The target is an SDR family oxidoreductase from Pseudomonadota, a short-chain dehydrogenase/reductase, and the sequence here may be just one domain of it. The binding site is an exposed β-strand together with the helices and loops on either side.

Target sequence: MGTINAAIEALAKAFAERGIDGGVQVNCVSPGAVMTGRRLAMLEKSAAARQVDVDTAKAGFLRQAGIKRFGAPEEIADLIAFSVSPSARWMTGTVLRMDGGEIRAV

The starting design is a 93-residue minibinder: SDDDEDLSPEEAAERAREAELYAVAGQAVLAALDLYPDIQFRLAVVMLDDGEIFLALSTGSPNSPEAARAARDMVAERVESHGFSVILIDNEQ

In silico complex, binder last:
């Protein structure tokens, strides 16, 4: 998002102006729909309110989002671990998205 | 490009919390660099689509893994004192 990218870029510029560039990396990780415990609880609540089973609520969410499955927590954990690893040292001031190809309405 | 014009109150609050995390983490890193000037800091602000926002943090040092850990812990404690969760990730060189 434009505001998030601007905040990341401003932070990186502030560190560079203080003579500490190359020693501080800042990125954003913005994954899509991951099946966390919190996500499951939200789907269960929605299913109960709509009087459908949770598998129906899951299928509806996936259809609306345009993805074939939820992301697994370990897939996101791997991205996070990479983003703060030395192997990612040339990556700063950016937003990393991992979402299974989700289609978002404007 | 993303459209910021139509933010709901909930979306605006999430943006404010995100901006707050960047500010707190940045101040914590600057303070840590006063004590540990050679530490490499690697930060990821993680924004889950269920509204959870937290910091993933790793540090490194060419000369002292112990100093890198101390700097990491100092930043984490300050960020946590402002109400944010921090996940510490050890990345050894």
């Amino acid at each position: 998002m434009g505001t998030i990218n601007a905040a990341i870029e401003a932070l990186a510029k502030a560190f560079a102006e203080r003579g500490i560039d190359g020693g501080v990396q800042v990125n954003c990780v913005s994954p899509g729909a991951v099946m966390t415990g919190r996500r499951l609880a939200m789907l269960e609540k929605s299913a109960a309110a709509r009087q459908v089973d949770v598998d129906t609520a899951k299928a509806g969410f996936l259809r609306q989002a345009g993805i074939k499955r939820f992301g697994a927590p370990e897939e996101i954990a791997d991205l996070i671990a990479f983003s703060v690893s030395p192997s990612a040292r040339w990556m700063t001031g950016t937003v990393l998205r991992m979402d299974g190809g989700e289609i978002r309405a404007v | 490009s993303d459209d910021d014009e139509d933010l709901s109150p909930e979306e605006a609050a999430e943006r404010a919390r995100e901006a707050e995390l960047y500010a707190v983490a940045g101040q914590a890193v600057l303070a840590a660099l006063d004590l540990y000037p050679d530490i490499q800091f690697r930060l990821a602000v993680v924004m889950l689509d269920d509204g959870e926002i937290f910091l993933a943090l790793s540090t490194g040092s060419p000369n002292s893994p112990e100093a890198a850990r101390a700097a990491r812990d100092m930043v984490a404690e300050r960020v946590e004192s402002h109400g944010f969760s921090v996940i510490l990730i050890d990345n050894e060189q």

All the structures and binding effects below are computed predictions, and none has been measured. Each mutant is compared with the reference, the best design up to that point. Substitutions are always in the binder.

Does combining D2E, F41W and E52I damage the interface? No, binding is predicted to hold. W41, in the binder's first strand, keeps the backbone hydrogen bonds to target G23 and Q25 and adds contact with V24. Loop residue E2 lets go of target M1. In the second strand, I52 still lies against target R38 but cannot form a salt bridge, and binder D50 picks one up instead, which may compensate.

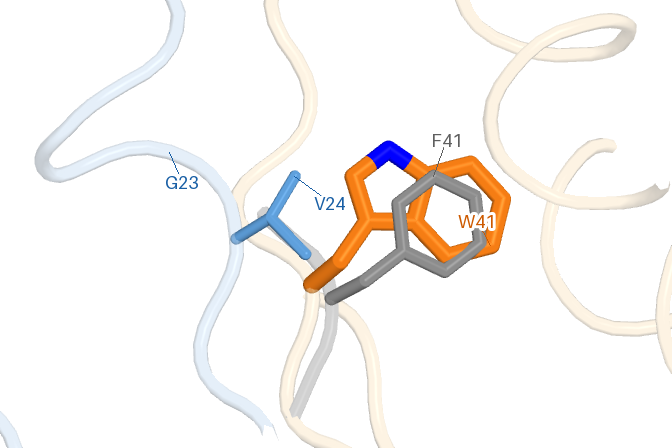
F41W near target G23 and V24, with the old side chain in gray, the new one in orange and target residues in blue. These views use one predicted model apiece and draw its polar contacts as dashes; the text goes by what most predictions agree on, which may be fewer bonds.

Is I89M likely to strengthen binding? No, it is predicted to be neutral. In the binder's third strand, methionine keeps the contact with target V84 and trades I80 for A81, apparently an even exchange of hydrophobic partners.

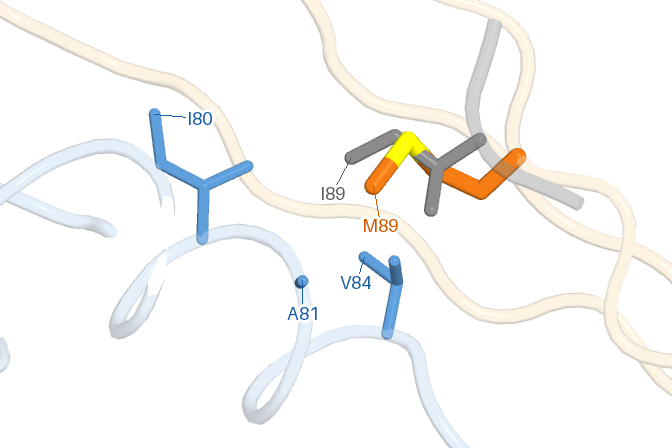
I89M beside target I80, A81 and V84.

Would R42T help or hurt? Hurt, by the prediction. From the first strand, the long arginine lies across target Q25, V84, S85 and P86 and hydrogen-bonds to the V84 backbone. Threonine hydrogen-bonds to Q25 and still touches V84, but loses that backbone bond and the S85–P86 loop. It is probably too short for the job.

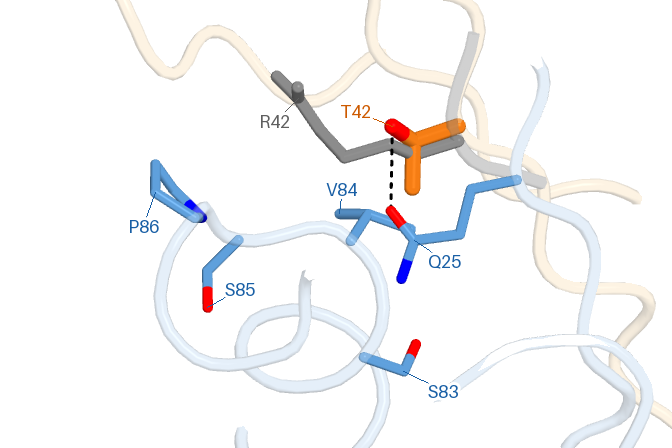
R42T with target Q25 and S83 through P86.

Is Y22F expected to keep, gain or lose binding? It is likely to gain. In the binder's first helix, tyrosine rests on target I8 and V26, and phenylalanine adds I4 and A7. These neighbors are all nonpolar, so the ring plausibly settles better without a hydroxyl that needs a hydrogen-bond partner. This mutant becomes the reference.

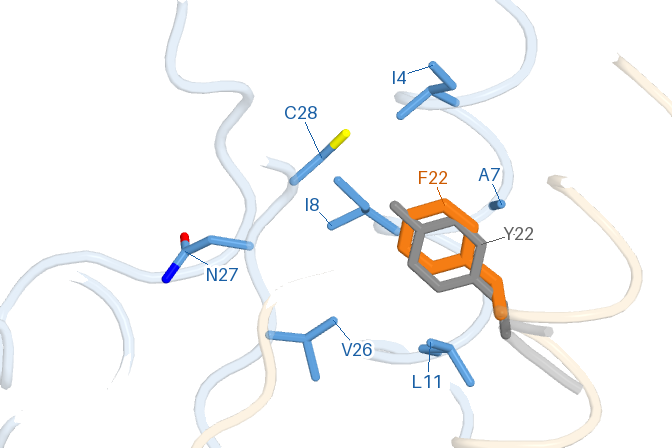
Y22F among target I4, A7, I8, L11 and V26.

Does D34T harm the interface? No, predicted binding holds. The first helix loses a salt bridge to target R18, and threonine finds no lasting contact. That charge pair seems dispensable, perhaps because water competes for it.

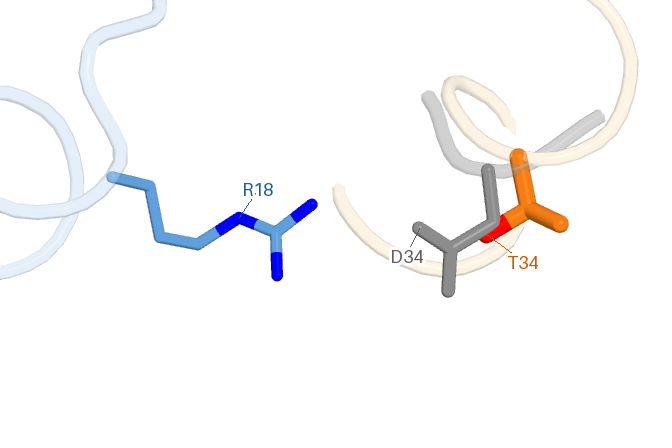
D34T and target R18.

Should D50W tighten binding? No, the prediction is about the same. This loop position gives up its salt bridge with target R38, while tryptophan lies against both R38 and T36. Added surface may offset the lost charge.

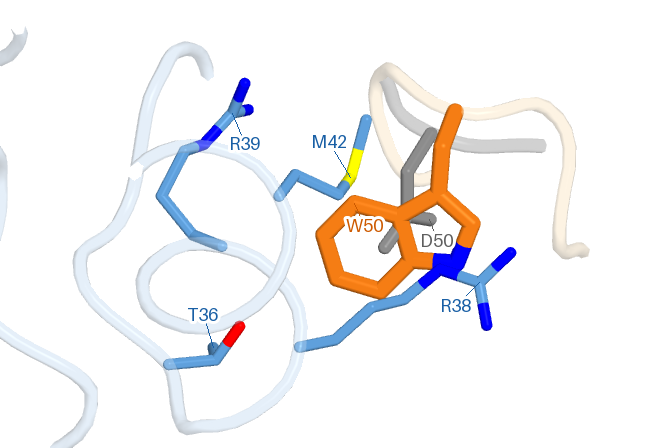
D50W near target T36, R38, R39 and M42.

Does D4I help or hurt? Neither, in the model. The position is in the binder's N-terminal loop, where neither residue makes steady contact with the target.

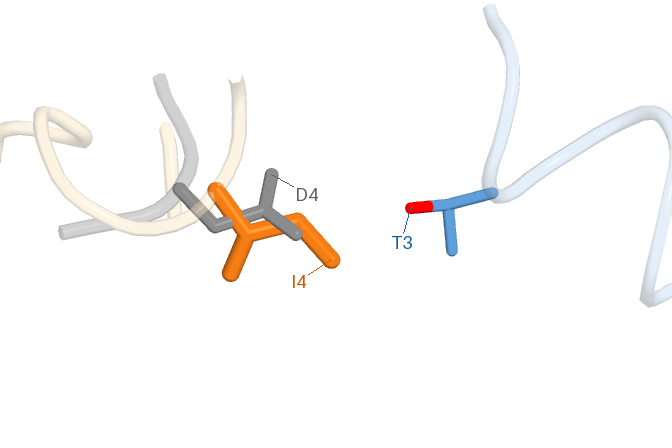
D4I and target T3.

With D3A, V46G and E52R together, is binding kept, gained or lost? Some is predicted to be lost. A3 only grazes target M1, and R52 drops the glutamate's faint contact with R38. The larger change is in the first strand, where G46 no longer covers target I80, binder M47 loses target C28 and its backbone bond to V29, and binder L48 leaves P31. Glycine is flexible and a poor strand former, so V46G is the main suspect, though it is not tested alone.

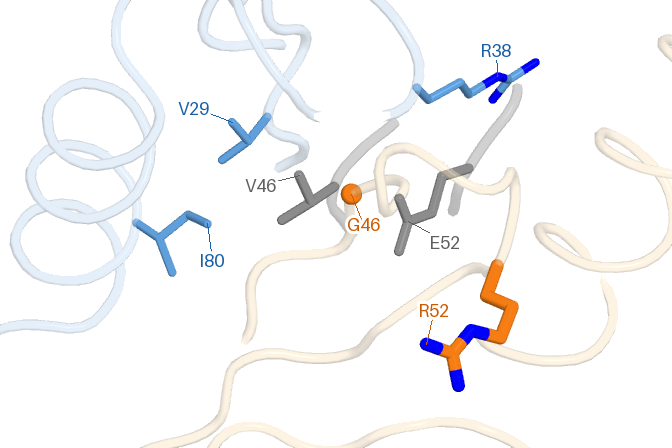
V46G and E52R with target V29, R38 and I80.

Does F41Y weaken the interface? No, binding likely holds. Tyrosine keeps the same backbone bonds to target G23 and Q25 and the same packing on V24. This spot seems to accept any of the aromatic rings tried.

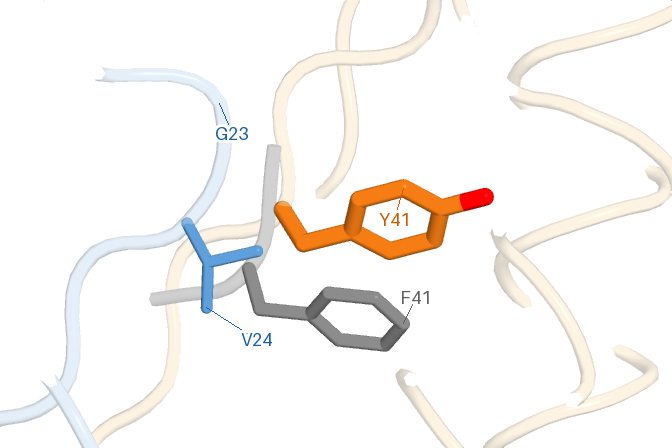
F41Y beside target G23 and V24.

Are Q40R, E77A and E92D likely to improve binding? No, together they are predicted to be neutral. Position 40, in the first strand, only brushes target G23 with either side chain. Position 77 in the second helix and 92 in the tail have no stable target contact before or after.

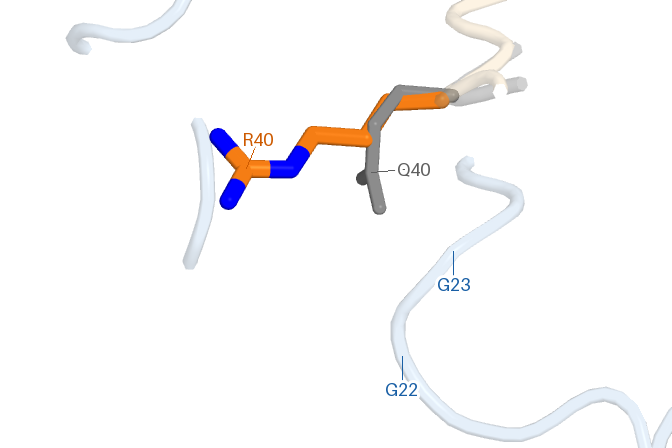
Q40R near target G22 and G23.

Would E18R help or hurt? Neither, as modelled. The glutamate in the first helix makes only glancing contact with target I4, and arginine makes none that lasts, so the charge reversal has little to act on.

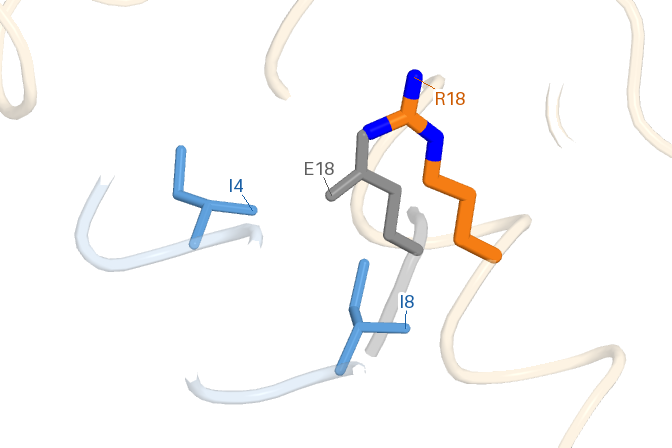
E18R with target I4 and I8.

Should we expect L43P to keep, gain or lose binding? It is likely to lose. Leucine sits in the first strand, pairing its backbone with target Q25 and N27 and packing on V26. Proline retains the N27 and V26 contacts but has no backbone NH to donate, and the Q25 bond disappears. Binder F22 and F41 also lose target V26 and V24, respectively, suggesting that the disturbance spreads.

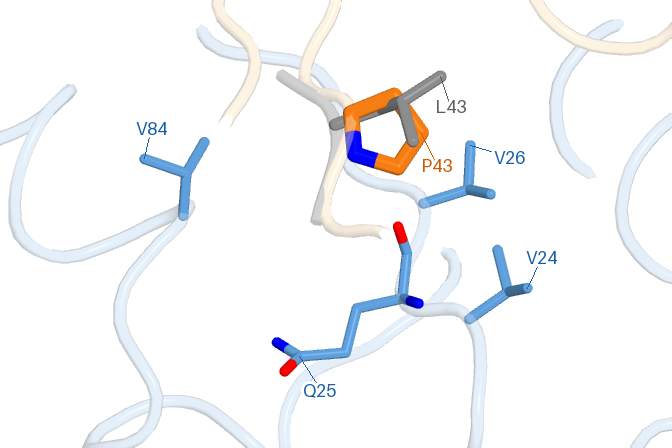
L43P against target V24, Q25 and V26.

Do Q40T, V46S and M47W damage the interface? No, computed binding holds. T40 remains at the fringe of target G23. S46 gives up target I80 but hydrogen-bonds to the V29 backbone. W47 loses methionine's backbone bond to V29, keeps I4 and C28, and spreads onto M1, S30 and P31. Binder D49 also loses its salt bridge to target R39. Gains and losses seem to cancel.

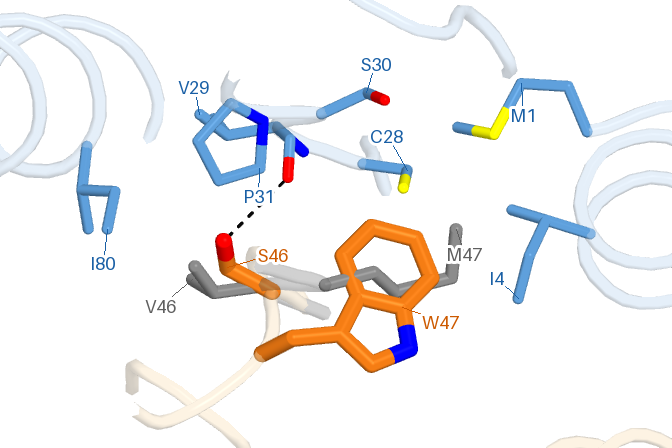
M47W and V46S with target I4, C28 through P31, and I80.

Is G26R likely to strengthen binding? No, it is probably neutral. The glycine in the first helix hardly reaches target L11 and F15. Arginine does pack on F15, but binder F22 and F41 lose target V26 and V24, which may cancel the benefit.

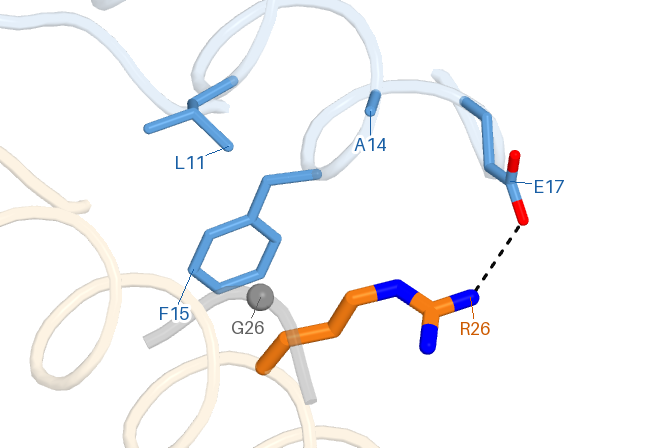
G26R near target L11, A14, F15 and E17.

Do M47I, L48M and E52R help or hurt? They are predicted to help. I47 preserves the packing on target I4 and C28 and the backbone bond to V29, and its branched side chain generally suits a strand. M48 keeps target P31 and extends to V34. R52 lies against target R38 despite their like charges, and binder D50 gains a hydrogen bond to T36. No single substitution can take the credit, and all three enter the reference.

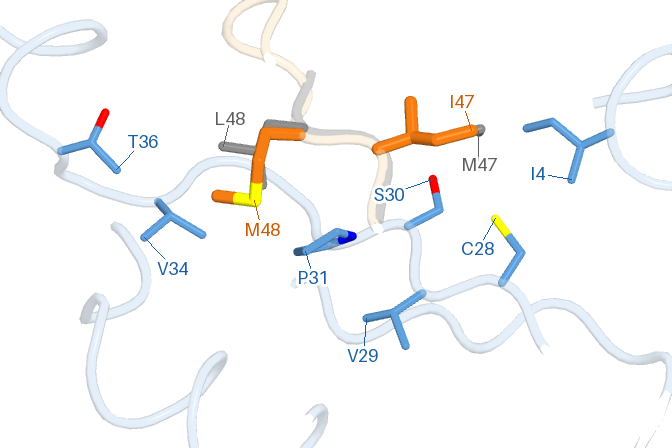
M47I and L48M with target I4, C28, V29, P31 and V34.

Is a mutant with F22W, L43E and A56F expected to keep, gain or lose binding? It is predicted to lose a great deal. The complex cannot be modelled reliably, so only the old contacts offer clues. Binder F22 nestles against target A7, I8, L11 and C28, and L43 covers V26, while A56 in the second strand just skims I80 and V84. Larger rings could crowd these spaces, and glutamate could bury a charge, but their effects cannot be separated.

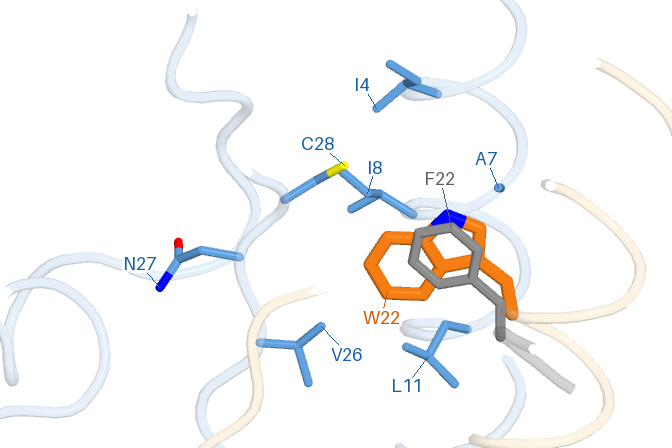
F22W with target A7, I8, L11, V26 and C28.

Does G26F damage the interface? No, it is predicted to benefit binding. Where glycine leaves a gap, phenylalanine meets target F15, R18, G19, V24 and V26. Nearby, binder A19 gains target L11 and binder F22 gains F15, although R42 loses its Q25 contact and its bond to the V84 backbone. Since arginine here brought no predicted gain, a nonpolar ring seems to matter more than size alone. This mutant becomes the reference.

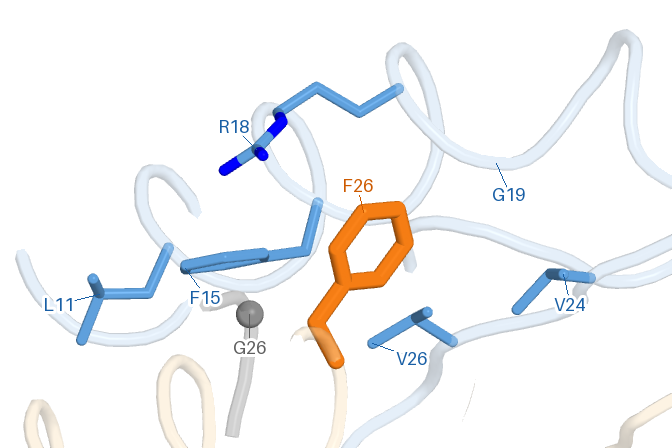
G26F among target L11, F15, R18, G19, V24 and V26.

The best design overall carries Y22F, G26F, M47I, L48M and E52R. It is predicted to bind far better than the start, with a confidently modelled interface.

Final sequence: SDDDEDLSPEEAAERAREAELFAVAFQAVLAALDLYPDIQFRLAVVIMDDGRIFLALSTGSPNSPEAARAARDMVAERVESHGFSVILIDNEQ

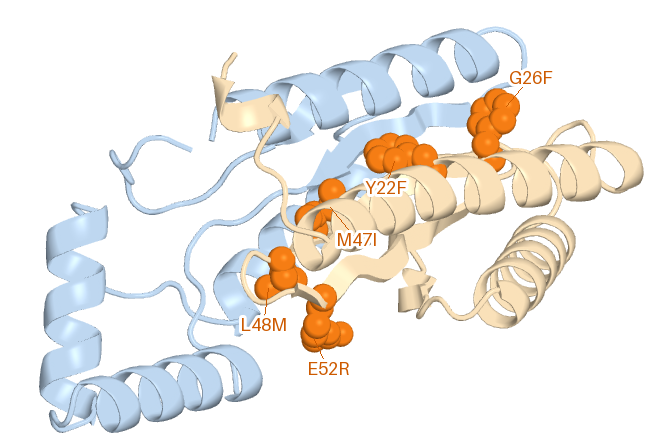
The final complex, with the target in pale blue, the binder in pale orange and the side chains that differ from the start as orange spheres.

So what does this target want? The predictions favor an unbroken binder strand, with positions 41, 43, 45 and 47 pairing through the backbone with target G23, Q25, N27 and V29. They favor phenylalanine at binder positions 22 and 26, filling the hydrophobic surface around target L11, F15, V24 and V26. Along the strand, they support an aromatic at 41, leucine at 43, a long side chain such as arginine at 42 to reach target V84 through P86, and hydrophobic residues at 47 and 48 against target C28, P31 and V34.

The salt bridges probed at the edges, and changes near the binder's termini, appear to matter little. The predictions argue against proline at 43, a short side chain at 42 and probably glycine at 46, and against combining extra bulk at 22 and 56 with a charge at 43.